Target, a hemerythrin-like metal-binding protein from an unclassified Magnetospirillum: MPFGGQAMVEIVWQKWFELGNFRIDSEHRVFLDLVMGLNRDFKAGLTPEKQARSLREILKYAEFHFLSEENMMIDIGYPDRQIHTEEHRKLLATLEASIRRLNAGEDILDEFLTFLYEWFCEHTVGVDYRLAQFIAARPG

Starting design, a 93-residue minibinder: NRKALLRELLDLLRDFLDEVRSNPNISEAELIEKQKEFLRKYFKIKRKLKADDDDDDDDDDELYREIRSSAIVVSEYIGLFPDILVDAVRRRR

Modelled complex:
């Protein structure tokens, strides 16, 4: 069964997520594992406090992952670094805003989990794909 | 305009389905590349739909139904929630 049916509540790693760069693909698997963990916390009815702690883990991992990619882009002179970094900045700002809304008692996680998965898909087939292709095309 | 973008989206969905269905021996690698190509085009159309300030409330029920029906089938080949593929057309809510 392909992923994407409305009865499906779990995020499953898709082969089209794979960009062919070991570091990027490995870090993306960790990111999705954290997102799946937040989804499990939400469905289990855990406290908003536990859900906020899980979201903070995602924020910290995203900060690490984005720094890793940005350092790589600097090291290789990647021409599209500014555009790519701006997408990272926007997600981090959204994650911080979401933590504040959850702490304020807003019921946001269903919409936010859908947003995170869509963001991951768009970021992966877009800017991350272009970075992976640039890396693979480098001489040497 | 919004209606032209929705038609473009419907065409994209139908073209993807036609490509996959017309090649029953498609390799996994080729299918993956078609999935990625579809998604890049889809997200480009979605960004244009989000940026469109046209307040056209004209609700083409048949166009929306065709998009939704095609999106449900495409979502099975892509592994996405159908809501992700149709969200771009729900601006009127």
């Amino acid at each position: 069964m392909p992923f994407g049916g409305q009865a499906m509540v779990e995020i499953v790693w898709q082969k089209w997520f794979e960009l062919g760069n070991f570091r990027i693909d490995s870090e993306h698997r960790v990111f999705l594992d954290l997102v799946m963990g937040l989804n499990r916390d939400f469905k289990a009815g855990l406290t908003p406090e536990k859900q906020a702690r899980s979201l903070r883990e995602i924020l910290k991992y995203a900060e690490f992952h984005f720094l890793s990619e940005e350092n790589m882009m600097i090291d290789i002179g990647y021409p599209d670094r500014q555009i790519h970094t701006e997408e990272h900045r926007k997600l981090l700002a959204t994650l911080e805003a979401s933590i504040r809304r959850l702490n304020a008692g807003e019921d946001i996680l269903d919409e936010f989990l859908t947003f995170l998965y869509e963001w991951f898909c768009e970021h992966t087939v877009g800017v991350d794909y272009r970075l992976a292709q640039f890396i693979a095309a480098r001489p040497g | 305009n919004r209606k032209a973008l929705l038609r473009e989206l419907l065409d994209l969905l139908r073209d993807f389905l036609d490509e996959v269905r017309s090649n029953p021996n498609i390799s996994e690698a080729e299918l993956i590349e078609k999935q990625k190509e579809f998604l890049r085009k889809y997200f480009k159309i979605k960004r244009k739909l989000k940026a469109d300030d046209d307040d056209d409330d004209d609700d083409d029920d048949e166009l929306y139904r065709e998009i939704r029906s095609s999106a449900i089938v495409v979502s099975e080949y892509i592994g996405l929630f159908p809501d992700i593929l149709v969200d771009a057309v729900r601006r009127r809510r």

The site combines the target's N-terminal region, around Lys15 and Trp16, with a helical stretch from Tyr117 to Tyr129. The binder meets it with helix 2 and the segment joining helices 3 and 4. All structures and effects on binding here are computed predictions, not measurements.

Each variant mutates the incumbent, the best binder so far. The target residues discussed are numbered below 20 or above 110; the binder's, apart from Leu6, fall in between.

## Variant 1: I32V + L80F + I84D

Binder Ile32 rests on target Lys15 and Trp16. Leu80 touches Trp16, Tyr117 and Cys121 and shares a backbone hydrogen bond with Phe3, while Ile84 contacts Tyr117 and Glu118. Our model estimates that these mutations leave binding about the same, so the incumbent stays. Val32 keeps both partners, Phe80 gives up Phe3 and Trp16 but reaches Glu118, and Asp84 makes no lasting contact. The contacts do not explain this tolerance.

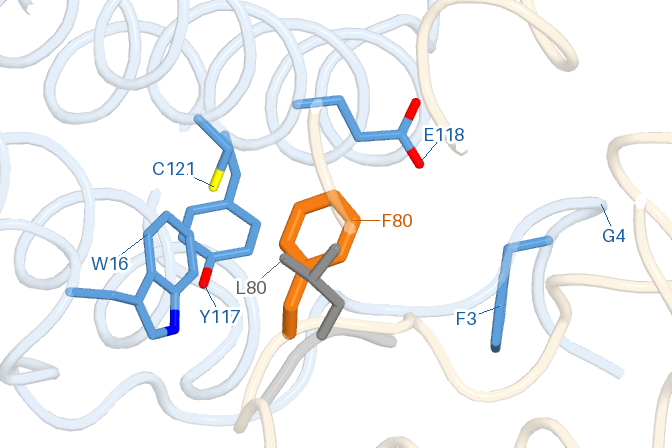
L80F near target Phe3, Trp16, Tyr117, Glu118 and Cys121, with the old side chain gray, the new one orange and target residues blue. These views use one predicted model apiece and draw its polar contacts as dashes; the text counts only contacts that most of the models share.

## Variant 2: E28A + F43Y

Binder Glu28 forms a salt bridge with Lys15, and Phe43 lies against Glu118, Cys121, Glu122 and Val125. The predicted effect is strongly unfavorable, with no reliable pose. Losing the charge pair may matter, or tyrosine's hydroxyl may fit poorly.

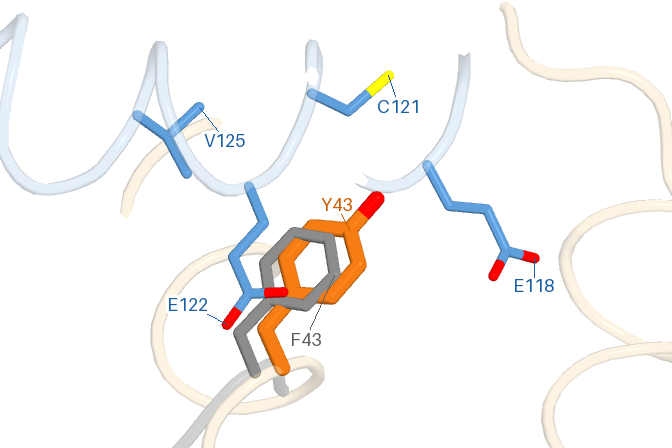
F43Y with target Glu118, Cys121, Glu122 and Val125.

## Variant 3: L39E + L80K + P82S

Binder Leu39 contacts Trp16 and Val125, Leu80 sits on Trp16, Tyr117 and Cys121, and Pro82 grazes Gly4. In this binder, the combination sharply reduces predicted binding, and the model cannot place it confidently. Two charges enter largely nonpolar surroundings, where shedding their water is probably costly.

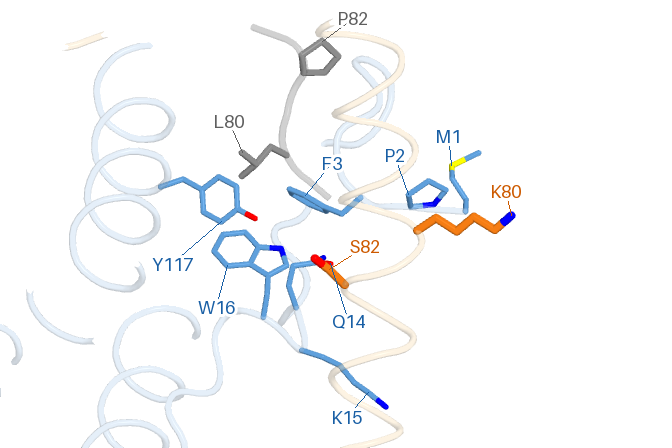
L80K + P82S, overlaid on the incumbent's pose, near target Phe3, Trp16 and Tyr117.

## Variant 4: L39E + E76D + F81L

Binder Leu39 again starts on Trp16 and Val125. Glu76 touches Pro2, and Phe81 contacts Phe3, Gly4, Met8 and Tyr117. The computed verdict is a large loss, with no dependable pose. L39E, shared with variant 3, is a plausible cause, though never tested alone.

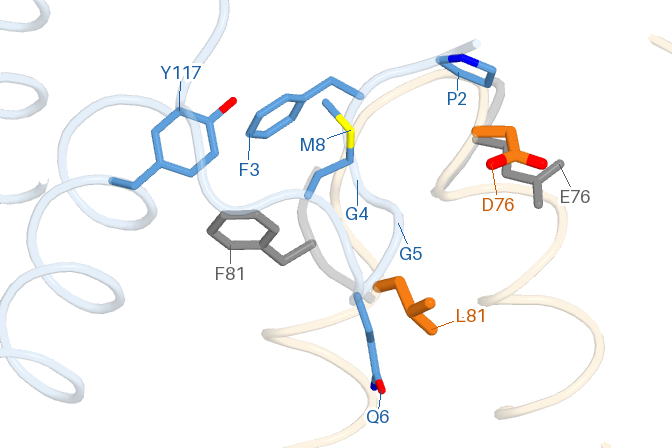
F81L + E76D, overlaid on the incumbent's pose, near target Pro2, Phe3, Met8 and Tyr117.

## Variant 5: L39V + I84F

Binder Leu39 lies on Trp16 and Val125, and Ile84 on Tyr117 and Glu118. Our model estimates that this pair boosts binding, and it becomes the incumbent. Val39 keeps both partners, while Phe84 only brushes Glu118. The pose shifts: binder Glu33 hydrogen-bonds to Tyr129, and Lys36 reaches Val125 and Tyr129. This reseating may outweigh the contacts lost elsewhere.

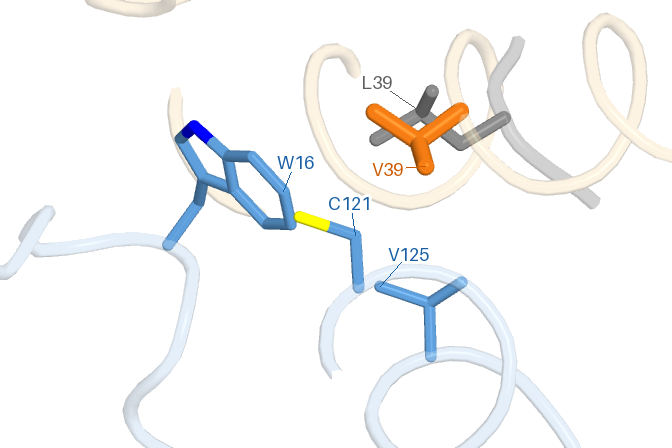
L39V with target Trp16, Cys121 and Val125.

## Variant 6: V39L + S70Q

Binder Val39 touches Trp16 and Val125; Ser70 has no stable partner. The predicted effect is unfavorable. Leu39 touches the same residues and Gln70 stays free. Nearby contacts rearrange, with Lys36 leaving Val125, but none clearly explains the result.

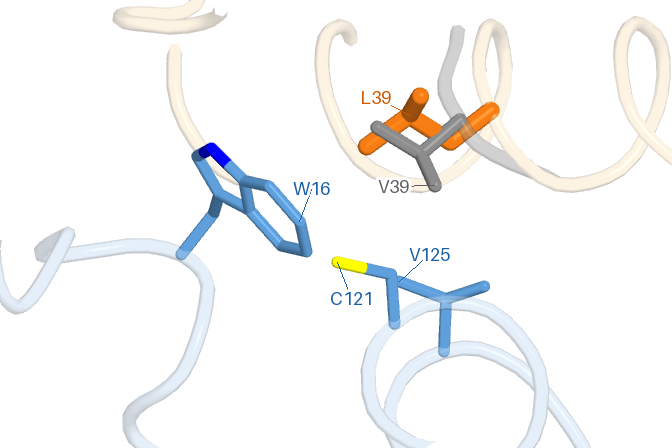
V39L with target Trp16, Cys121 and Val125.

## Variant 7: F43S + R47Y

Binder Phe43 covers Glu118, Cys121 and Glu122, and Arg47 forms a salt bridge with Glu122. Together these mutations greatly reduce predicted binding. In a shifted pose, Ser43 hydrogen-bonds to Glu122, Lys46 pairs with that glutamate, and Tyr47 has no steady partner. The new polar contacts apparently cannot replace the ring's broad packing and the original salt bridge.

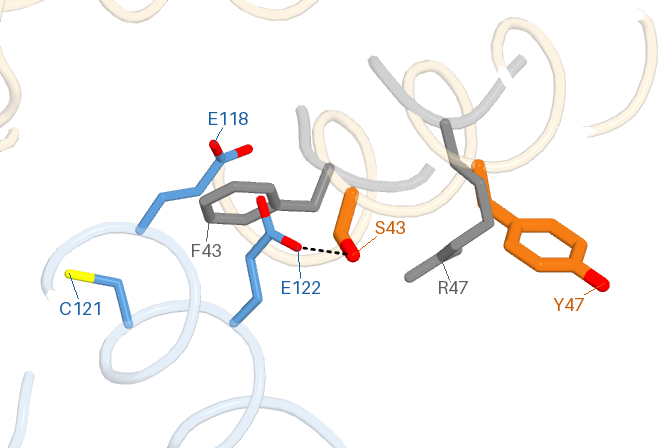
F43S + R47Y with target Glu118, Cys121 and Glu122.

## Variant 8: E28M + K36L + I78R

Binder Glu28 pairs with Lys15. Lys36 lies along Trp16, Val125 and Tyr129 and hydrogen-bonds to the Glu18 backbone. Ile78 contacts Trp16 through both side chain and backbone. The computed verdict is a large loss, and the pose is uncertain. Removing two polar links while putting a charge beside Trp16 may be responsible.

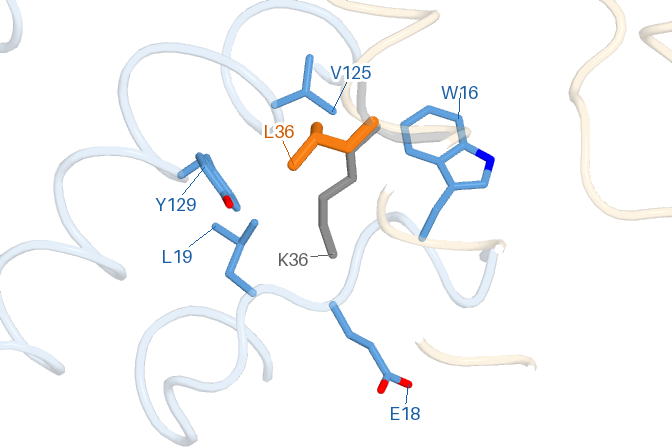
K36L, overlaid on the incumbent's pose, near target Trp16, Glu18, Val125 and Tyr129.

## Variant 9: L6I + K36L + F43L

Binder Leu6 has no lasting target contact. Lys36 spans Trp16, Glu18, Val125 and Tyr129, and Phe43 covers Glu118, Cys121 and Glu122. Our model estimates that these mutations greatly diminish binding. The pose shifts, Leu36 keeps only Trp16, and Leu43 only Glu122. Hydrophobicity alone seems insufficient: leucine lacks both lysine's reach and phenylalanine's broad face.

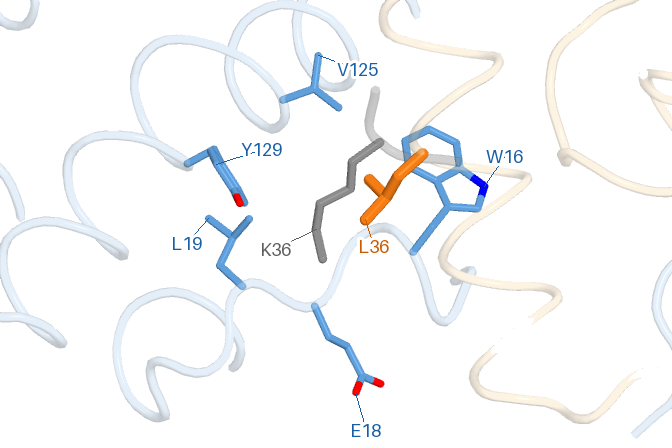
K36L with target Trp16, Glu18, Val125 and Tyr129.

## Variant 10: I32Y + F43N + K46N

Binder Ile32 touches Lys15 and Trp16, Phe43 lies over Cys121 and its flanking glutamates, and Lys46 pairs with Glu118. The predicted effect is strongly unfavorable, and no trustworthy pose emerges. The asparagines plausibly sacrifice packing and charge pairing, while tyrosine may crowd Trp16.

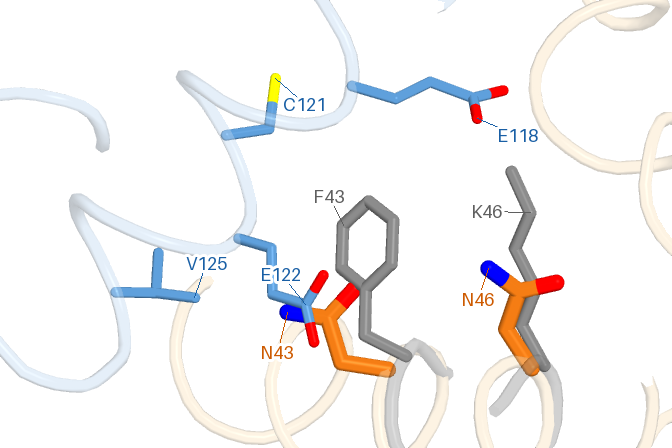
F43N + K46N, overlaid on the incumbent's pose, near target Glu118, Cys121 and Glu122.

## Variant 11: K36F + R40L + F43N

Binder Lys36 and Arg40 both contact Val125 and Tyr129, and hydrogen-bond to the backbones of Glu18 and Val125 respectively. Phe43 covers Glu118, Cys121 and Glu122. In this binder, the mutations sharply reduce predicted binding. The pose shifts, leaving Phe36 on Val125 and Tyr129, Leu40 on Val125 and Asn43 on Glu122. Neither nonpolar side chain can donate a hydrogen bond, which probably compounds the lost packing at 43.

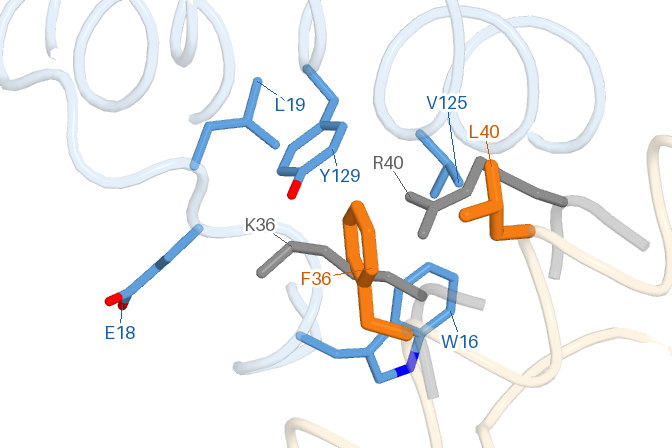
K36F + R40L with target Trp16, Glu18, Val125 and Tyr129.

## Variant 12: V39P + F84I

Binder Val39 contacts Trp16 and Val125, while Phe84 skims Glu118. The computed verdict is a loss. Ile84 reaches Thr114, Tyr117 and Glu118, but Pro39 loses Val125, and the bond from Glu33 to Tyr129 disappears. Proline lacks a backbone NH and may distort helix 2.

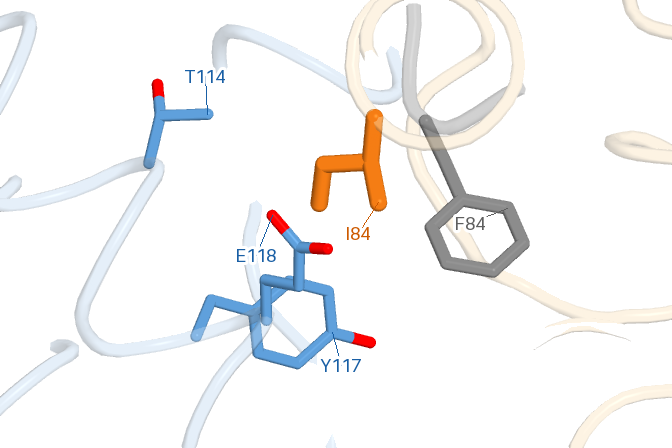
F84I with target Thr114, Tyr117 and Glu118.

## Variant 13: E28V + I78L + D83E

Binder Glu28 pairs with Lys15, Ile78 contacts Trp16, and Asp83 grazes Gly5, Gln6 and Val9. Our model estimates little change in binding, so the incumbent stays. Val28 hardly reaches Lys15, Leu78 preserves both the packing and the backbone bond with Trp16, and Glu83 meets Phe3. The Lys15 salt bridge therefore looks dispensable here.

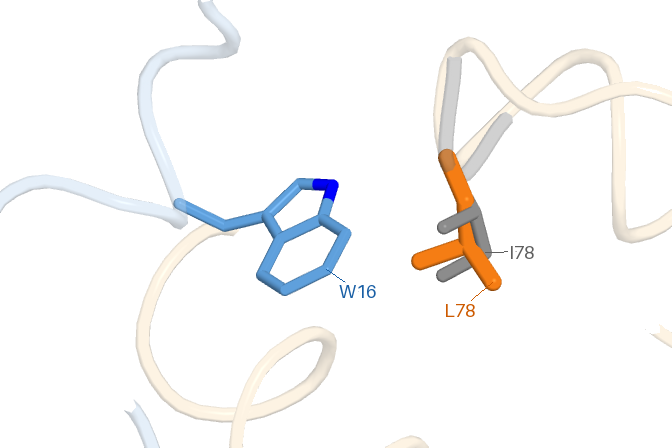
I78L with target Trp16.

## Variant 14: Q35R + F81N + R93K

Binder Gln35 rests on Trp16 and Phe81 on Val9, while Arg93 has no stable partner. The predicted effect is unfavorable. The binder adopts a different pose, with Asn81 hydrogen-bonded to the backbones of Trp16 and Val125. Arg35 ends up near target Arg130, where like charges may repel.

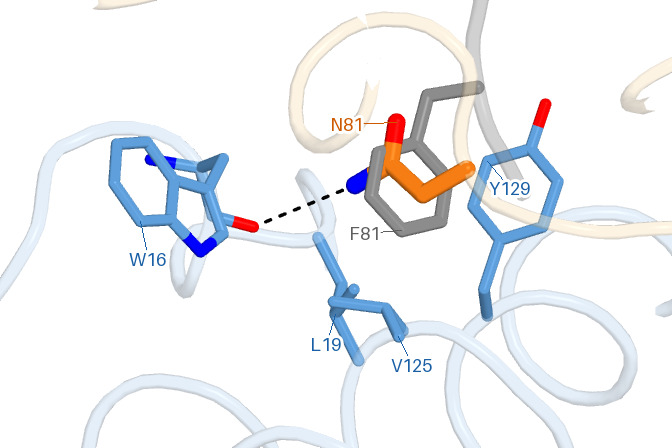
F81N, with the incumbent overlaid on the new pose, near target Trp16, Leu19, Val125 and Tyr129.

## Variant 15: Q35N + K46R + F84Y

Binder Gln35 touches Trp16, Lys46 pairs with Glu118, and Phe84 lightly contacts that glutamate. These conservative mutations reduce predicted binding. Asn35 and Arg46 keep their partners, and Tyr84 hydrogen-bonds to the Val9 backbone. The contacts offer no clear explanation.

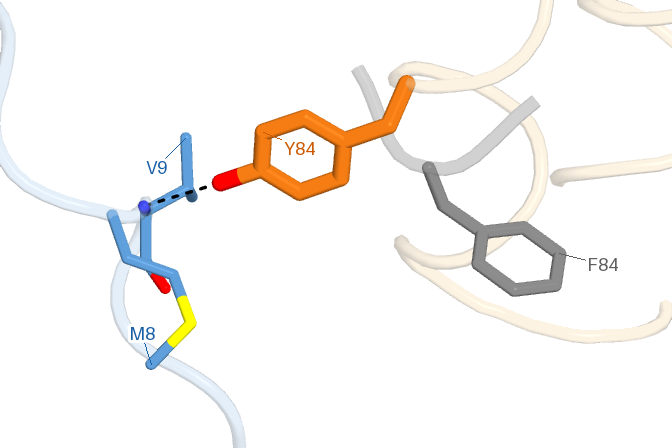
F84Y with target Met8 and Val9.

## Variant 16: E33D + R40P + R47S

Binder Glu33 hydrogen-bonds to Tyr129, Arg40 grips Val125 and Tyr129, and Arg47 pairs with Glu122. The computed verdict is a large loss. In a shifted pose, Asp33 and Ser47 lose their partners and Pro40 merely touches Val125. The shorter side chains probably cannot bridge the gap, and proline may also disturb the helix.

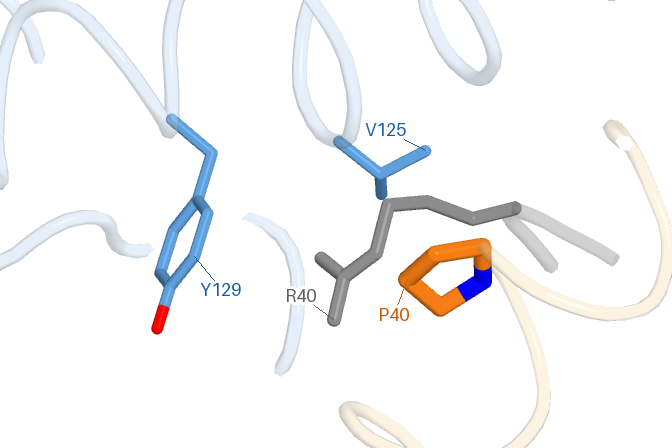
R40P with target Val125 and Tyr129.

## Variant 17: K36R + K50R + I78L

Binder Lys36 lies along Trp16, Val125 and Tyr129 and bonds to the Glu18 backbone. Lys50 has no lasting partner, and Ile78 contacts Trp16. Our model estimates that these mutations boost binding, making this the incumbent. Arg36 hydrogen-bonds to the backbones of both Trp16 and Glu18, Arg50 stays free, and Leu78 retains only its backbone bond. Arginine's additional donors are a likely reason, though K36R is not isolated.

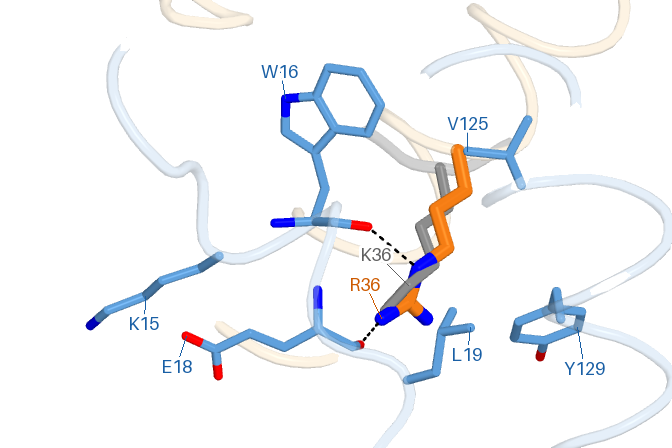
K36R with target Trp16, Glu18, Val125 and Tyr129.

## Variant 18: V39L + S70Q + D87N

Binder Val39 touches Trp16 and Val125, Ser70 has no steady contact, and Asp87 sits near the like-charged Glu118. The predicted effect is favorable, and the variant becomes the incumbent. Leu39 keeps both partners, Arg36 now also lies against Trp16, and Asn87 hydrogen-bonds to Glu118. Since V39L + S70Q fared worse in variant 6, replacing repulsion with a hydrogen bond is an attractive explanation. The background has also changed, however, so D87N cannot take sole credit.

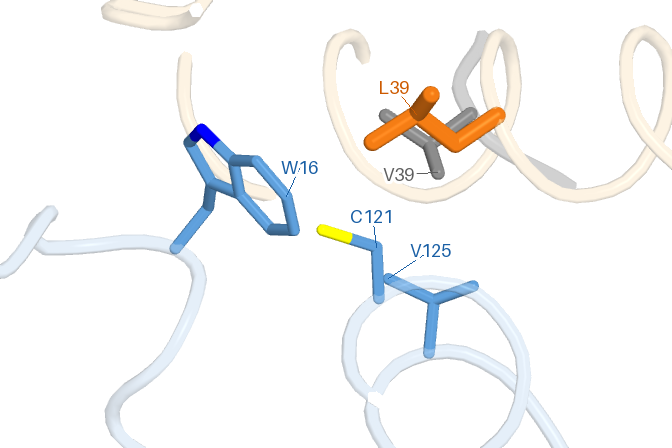
V39L with target Trp16, Cys121 and Val125.

## The final design

Variant 18 is the best overall: NRKALLRELLDLLRDFLDEVRSNPNISEAELIEKQREFLRKYFKIKRKLRADDDDDDDDDDELYREIRSQAIVVSEYLGLFPDFLVNAVRRRR

It carries K36R + K50R + S70Q + I78L + I84F + D87N, with Leu39 restored. Its interface is modelled confidently, and its predicted binding is far better than the starting design's.

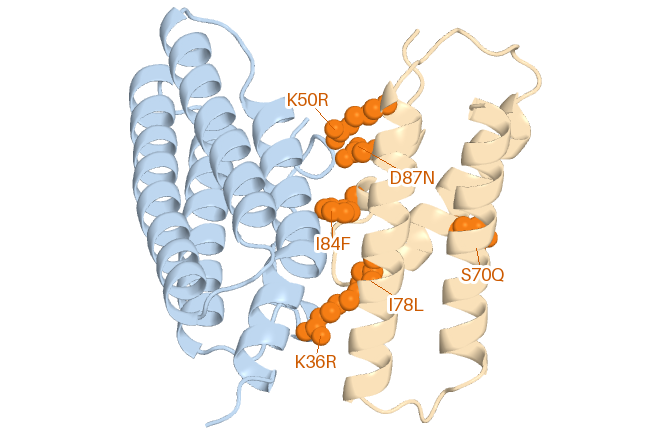
The final complex, with the target pale blue, the binder pale orange and side chains that differ from the start as orange spheres.

## What the target wants

The predictions favor a binder that surrounds target Trp16, using Ile32, Gln35, Leu80, a backbone hydrogen bond from position 78, and leucine or valine at 39. Positions 36 and 40 suit long, basic side chains that lie along Val125 and Tyr129 while donating hydrogen bonds to the target backbone.

Phenylalanine is favored at 43, over Cys121 and Glu122: every variant replacing it fares far worse, though always alongside other mutations. Binder Phe81 and Phe84 add aromatic packing on Tyr117. Around target Glu118, the predictions favor a positive charge at 46 and a neutral hydrogen-bonding amide at 87.

They argue against charge or proline at 39, nonpolar replacements at 36 and 40, and stripping away the basic residues that face Glu118 and Glu122.